User: The target is a DNA alkylation repair protein from Bacillota: MTKRFTGEYAIRPLLKEHPQEVMKVLIDWSKDPNVHVRRLACEGVRIRLPWSEKIYVALDEFEHYAEILTNLKDDPEKFVQKSVGNNLNDLYKDAPEKADFLISEWQKTPTTKAQEWIIKHGRRNQK

The starting design is a 77-residue minibinder: SIKYVFALLRMQRILIDAQTNIEENPGSEYFEENVEILEKMMELFFKAADIVIKGLNDDALVDYLIRRFERFRRRFR

How does it sit on the target?

Reply: Every structure and outcome here is computed, and none rests on a binding measurement. The binder's first helix lies along target Phe5, Ala10, Pro13, Leu14, Glu17 and His18. Its second helix sets Ile37, Met41 and Leu44 against a hydrophobic surface that includes target Phe5, Ile11 and Trp29. Binder Glu33 and Lys40 form salt bridges with target Arg4 and Asp32, respectively, and binder Asn34 hydrogen-bonds to the target backbone.

User: What does E33K+I37T+K40R do in helix 2?

Reply: It comes out far behind the start in the prediction. The original side chains supply both salt bridges and nonpolar contact with target Phe5, His36, Val37 and Leu40. The mutant cannot be placed reliably, so its contacts are unknown. Repulsion between binder Lys33 and target Arg4 is one plausible cause.

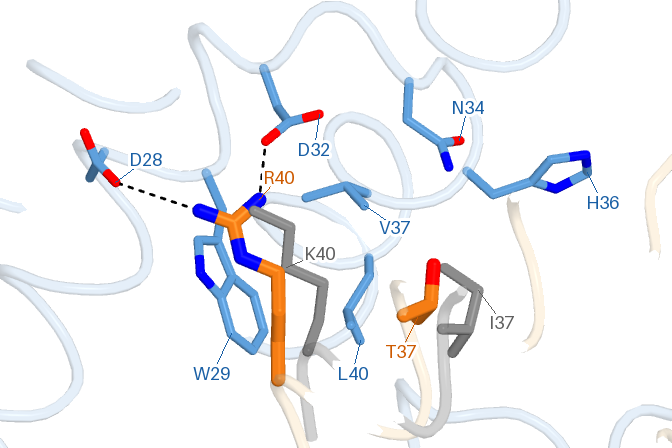
I37T and K40R are shown near target Trp29, Asp32 and Val37, with old side chains gray, new ones orange and target residues blue. The close-ups each come from a single predicted structure, whose polar contacts are dashed; the text follows the consensus of the predictions, so the two can differ.

User: And E36V, in the same helix?

Reply: This is computed to be favorable and becomes the baseline, the design that further substitutions build on. Binder Glu36 hydrogen-bonds to target Asn34, whereas valine only grazes target Asn34 and Val37. Farther along, binder Val52 gains contact with target His18. The hydrogen bond appears dispensable, perhaps because water can satisfy the same groups.

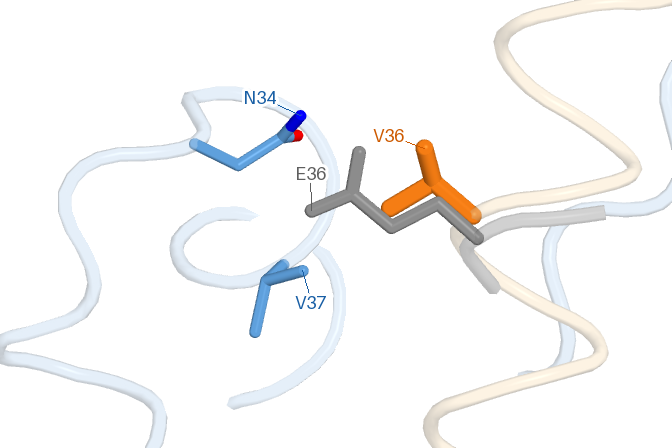
E36V is shown beside target Asn34 and Val37.

User: How does Y30D+V36L fare?

Reply: It is expected to hurt, so the baseline stays. Binder Tyr30 rests against target Lys3 and Arg4; aspartate forms a salt bridge with that arginine but leaves the lysine. Binder Leu36 reaches target Asn34, while binder Lys47 loses target Val25. The new charge pair may not repay the lost packing.

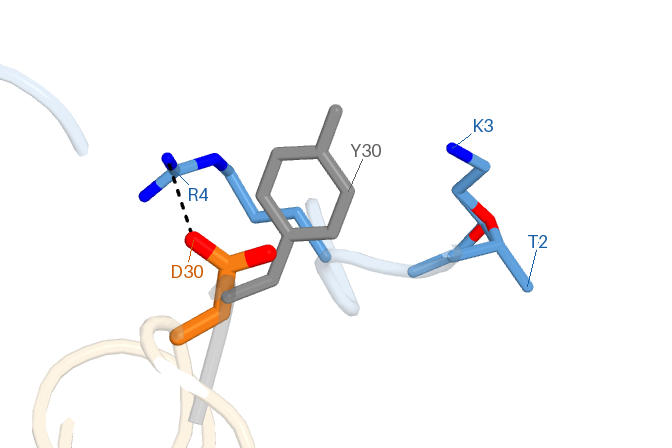
Y30D appears with target Thr2, Lys3 and Arg4.

User: What about K3R+Y4P+A18G in helix 1?

Reply: The trio is predicted to boost binding and is carried forward. Binder Arg3 forms a salt bridge with target Glu17, which lysine hardly reaches. Binder Pro4 keeps the tyrosine's contact with target Glu17 but not His18, and proline is usually tolerated in a helix's first turn. Binder Gly18 largely withdraws from target Phe5 as binder Ile14 picks it up. The salt bridge may contribute, though its effect is not isolated.

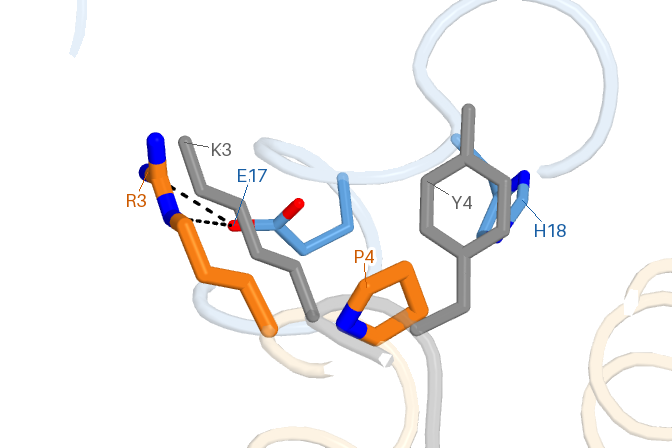
Y4P and K3R are drawn with target Glu17 and His18.

User: What happens with R10E+M41A+I66T?

Reply: The prediction is essentially unchanged, and so is the baseline. Binder position 10 touches target Pro13 with either charge, and position 66, in helix 3, has no lasting target contact. Binder Ala41 gives up methionine's packing against target Gly7, Ala10, Ile11 and Trp29. Binder Met11 gains target Ala10 and Ile11, which may compensate.

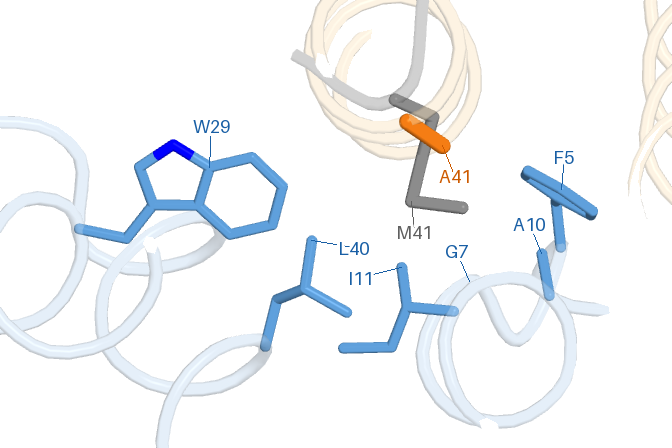
M41A is shown among target Gly7, Ala10, Ile11 and Trp29.

User: And N21L+I37V?

Reply: It comes out level in the prediction and is not kept. Near the end of helix 1, Leu21 lies against target Lys3, Arg4 and Phe5, where asparagine only skims the target. Binder Val37 retains target Phe5 but loses His36, Val37 and Leu40. A gain and a loss could be cancelling, or both could matter little.

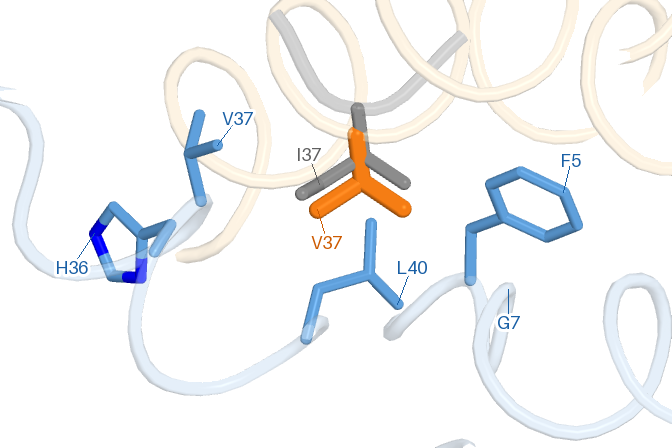
I37V appears with target Phe5, His36, Val37 and Leu40.

User: What does G27D+M41Q+M42V do?

Reply: It is computed to be neutral, leaving the baseline in place. Binder positions 27 and 42 make no persistent target contact before or after. Binder Gln41 replaces some of methionine's packing with hydrogen bonds to the backbone of target Gly7 and Ile11, while touching target Trp29 and Leu40. Those bonds may offset the cost of burying an amide.

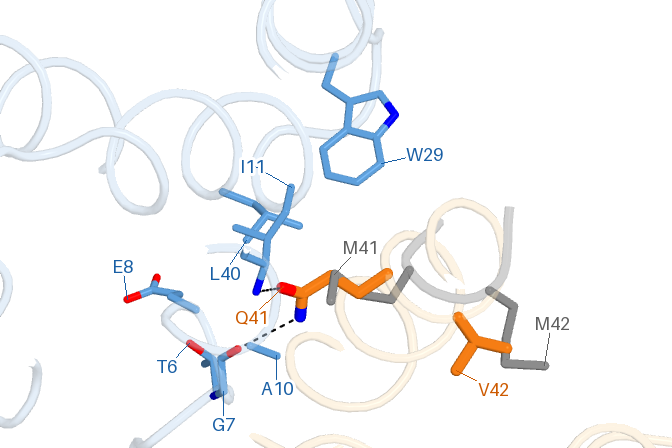
M41Q and M42V are shown with target Gly7, Ile11, Trp29 and Leu40.

User: How about N21L alone?

Reply: No real change is predicted, and it is not adopted. The leucine meets target Lys3 and Phe5, but binder loop residues Asn25 and Ser28 lose their contacts with target Thr2. This looks like an even trade.

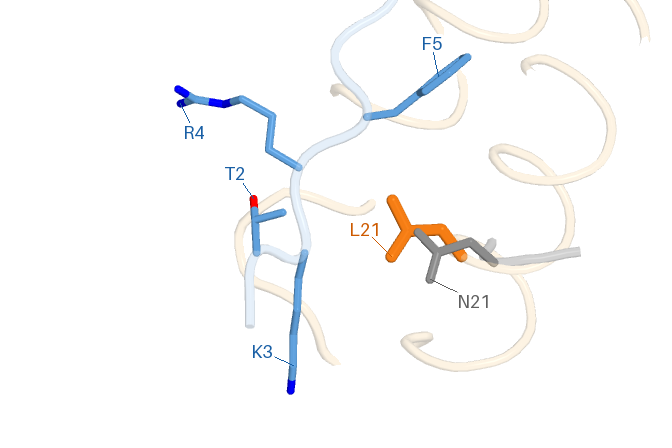
N21L is drawn beside target Thr2, Lys3, Arg4 and Phe5.

User: And I14S+K47F, one in each of the first two helices?

Reply: This mutant comes out ahead in the prediction and is the new baseline. Binder Phe47 keeps lysine's contact with target Val25 and adds target Glu21. The small Ser14 retains little of isoleucine's contact with target Phe5 and Ala10, while binder Met41 regains that phenylalanine. The broad ring at 47 may supply useful packing, but neither substitution can be credited alone.

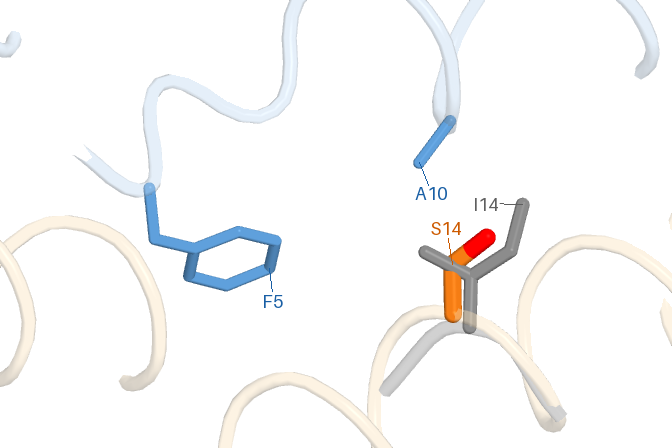
I14S is shown with target Phe5 and Ala10.

User: What comes of I22R+M41I?

Reply: It is predicted to diminish binding sharply and is dropped. Binder Met41 reaches target Phe5, Gly7, Ala10 and Ile11; in the mutant the binder sits differently, and Ile41 has no stable contact. Binder position 22, previously off the interface, just brushes target Thr2 and Lys3 as arginine. Since mutants carrying alanine or glutamine at 41 hold level, isoleucine's branching near the backbone may fit poorly, although the arginine could also be responsible.

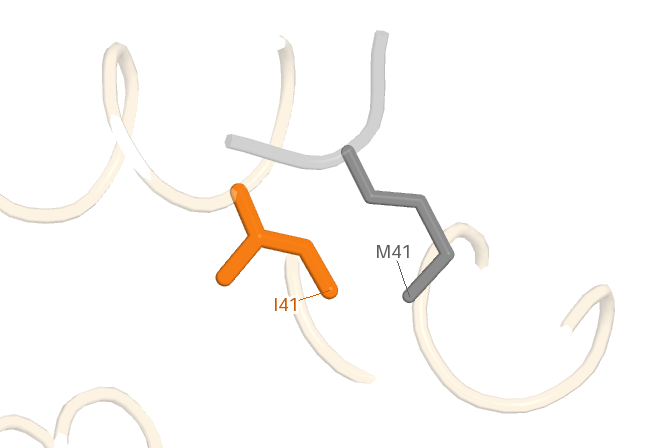
M41I is shown with the old binder overlaid on the new pose.

User: What about I37V by itself?

Reply: It ties with the baseline in the prediction, and Ile37 stays. The shorter valine again holds target Phe5 while losing His36 and Leu40, which suggests that those outer contacts add little.

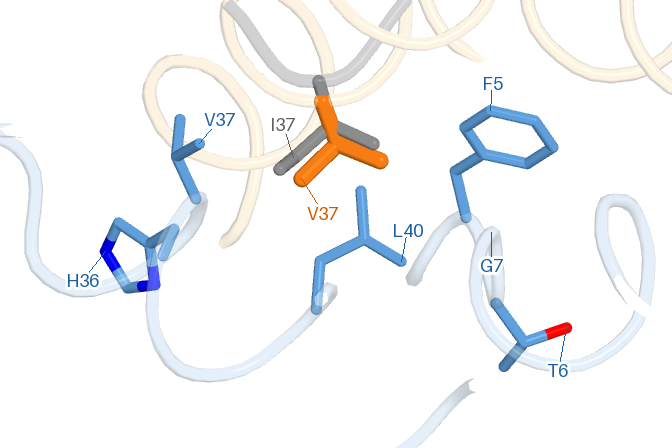
I37V is drawn among target Phe5, His36 and Leu40.

User: How does N34P+L38F+K40R fare in helix 2?

Reply: It is computed to be strongly unfavorable, so the baseline holds. Binder Asn34 hydrogen-bonds to the backbone of target Phe5, binder Leu38 leans on the same residue, and binder Lys40 pairs with target Asp32. The mutant adopts another pose, in which none of the replacements keeps hold of the target. Proline cannot reproduce asparagine's hydrogen bonding and may distort the helix, making it a reasonable suspect.

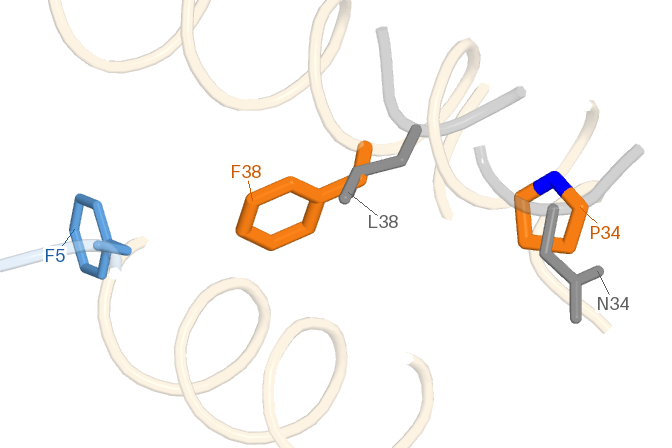
N34P and L38F appear with target Phe5, the old binder superimposed on the new pose.

User: And P4E+E33H+F47L?

Reply: This one falls far behind in the prediction and is set aside. Binder His33 still touches target Arg4 and His36 and adds a hydrogen bond to the backbone of target Phe5, but glutamate's salt bridge to the arginine is gone. Binder Leu47 loses target Glu21 and scarcely reaches Val25. Binder Glu4 hydrogen-bonds to target His18, yet puts a negative charge beside target Glu17. Poorer charge pairing and lost packing may outweigh the added hydrogen bonds.

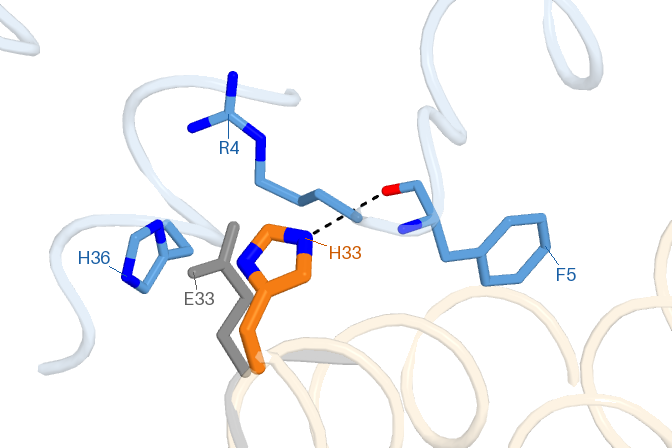
E33H is shown beside target Arg4, Phe5 and His36.

User: What does N21L+M41A+A48I do?

Reply: It is expected to help, and all three substitutions enter the baseline. Binder Ala48 touches only target Leu14, whereas isoleucine also reaches target His18 and Val22. Binder Leu21 settles against target Lys3, Arg4 and Phe5, and Ala41 surrenders most of methionine's contacts. N21L and M41A each appear in earlier neutral mutants, so better filling at 48 is an attractive explanation, but the three may work together.

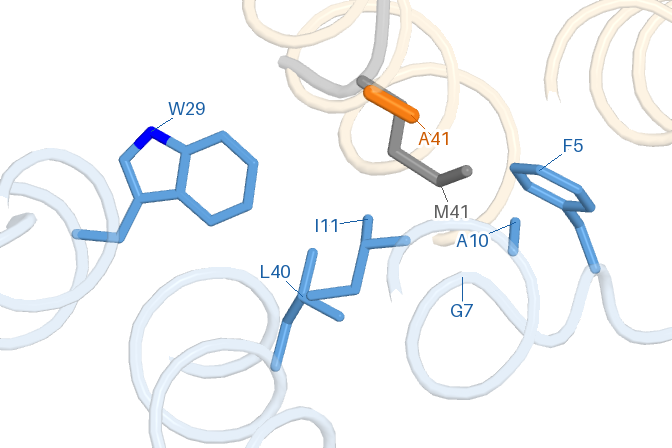
M41A appears with target Phe5, Ala10, Ile11 and Trp29.

User: What about L21F+Y30W?

Reply: The pair is predicted to diminish binding and is not kept. Binder Phe21 touches the same target residues as leucine, and binder Trp30 adds target His36 to tyrosine's contacts with Lys3 and Arg4. The contacts do not explain the setback.

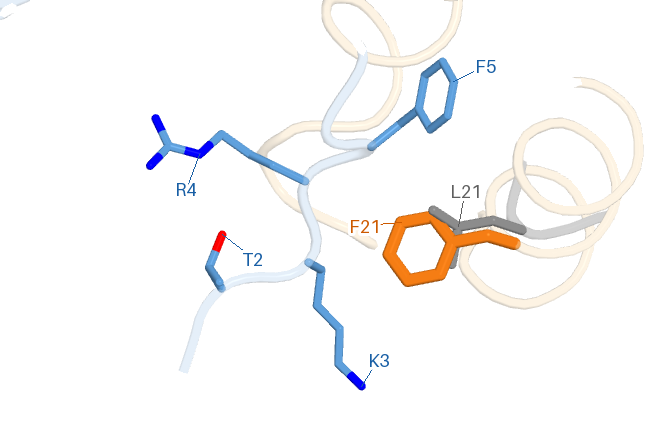
L21F is drawn with target Lys3, Arg4 and Phe5.

User: And L8F+R10V in helix 1?

Reply: It comes out behind in the prediction, so the baseline stands. Binder Phe8 keeps target Leu14 and adds His18, while binder Val10 keeps target Pro13. However, binder Pro4 loses target His18, and binder Arg3 loses its packing against target Glu17. The larger ring may be displacing its neighbors.

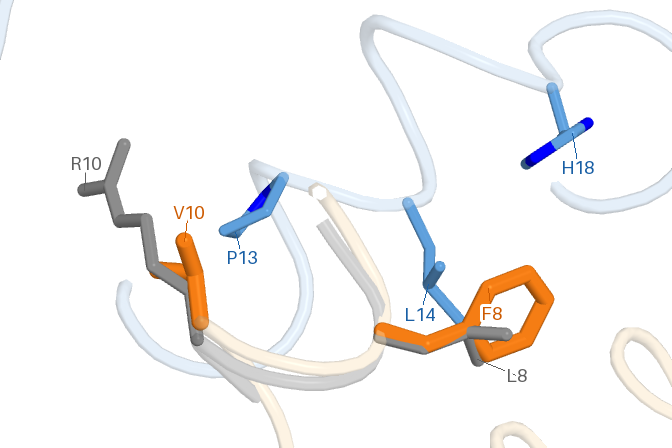
L8F and R10V are shown with target Pro13, Leu14 and His18.

User: How does I37N fare?

Reply: Its computed effect is negligible, and isoleucine remains. Asparagine holds target Phe5 and Leu40 but not His36 or Val37. Binder Lys40 also loses its salt bridge to target Asp32, while binder Ser28 gains a hydrogen bond to the backbone of target Lys3. Position 37 seems to accept a compact, uncharged polar group.

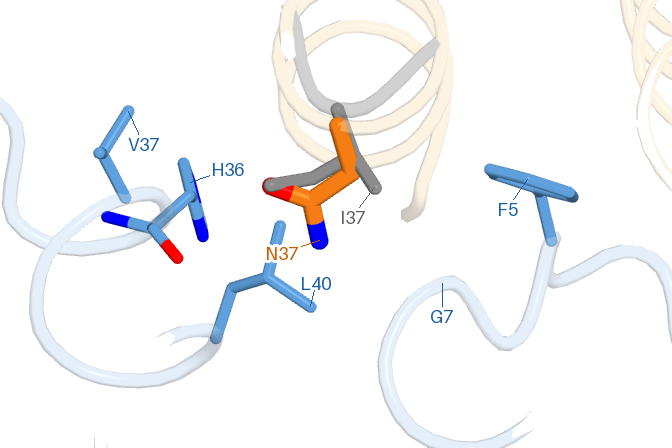
I37N appears among target Phe5, His36, Val37 and Leu40.

User: What happens with G18I+L21D+I37K?

Reply: It is computed to be unfavorable and is not adopted. Binder Ile18 gains packing against target Phe5, but Asp21 loses all of leucine's contacts. Binder Lys37 hydrogen-bonds to the backbone of target Phe5 while bringing a charge near target Leu40, and binder Leu38 loses that phenylalanine. Charges at these two packing positions may be costly.

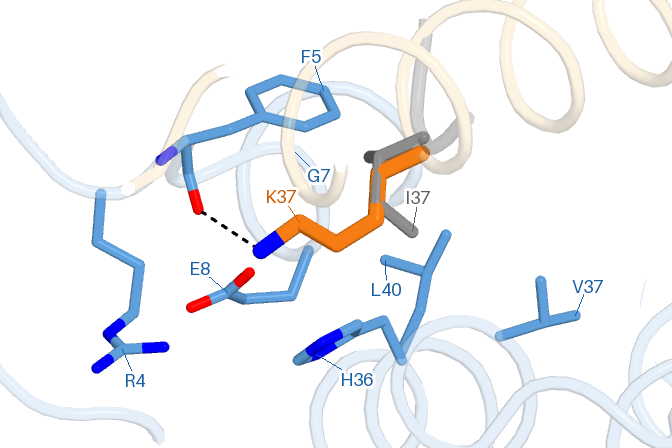
I37K is shown with target Phe5, His36 and Leu40.

User: Which design is best overall?

Reply: The best carries K3R+Y4P+I14S+A18G+N21L+E36V+M41A+K47F+A48I. It comes out far ahead of the start in the prediction, with a confidently modelled interface.

Its sequence is: SIRPVFALLRMQRSLIDGQTLIEENPGSEYFEENVVILEKAMELFFFIADIVIKGLNDDALVDYLIRRFERFRRRFR

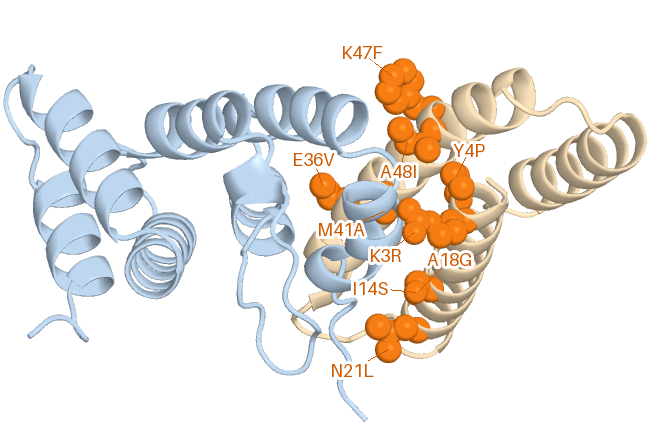
The whole final complex shows the target in pale blue and the binder in pale orange, with side chains that differ from the start as orange spheres.

User: What does this target want from a binder?

Reply: The predictions favor two helices presenting a nonpolar face. Binder Leu8, Met11, Leu44, Phe47 and Ile48 together cover target Ile11, Leu14, Val22, Val25 and Trp29, while binder Leu21, Ile37 and Leu38 surround target Phe5. Binder position 37 also accepts valine or asparagine, valine is preferred to glutamate at 36, and positions 14, 18 and 41 can be small.

Around that face, the favored design has binder Arg3 paired with target Glu17, binder Tyr30 and Glu33 against target Arg4, and binder Asn34 bonded to the target backbone. It also keeps binder Lys40 by target Asp32, though that salt bridge appears expendable.

The predictions argue against mutants that replace binder Glu33 or Asn34, put isoleucine at 41, add charges at 21 and 37, or introduce larger aromatic groups at 8, 21 and 30. Each of these cautions comes from combined substitutions, so the blame on any single residue remains an inference.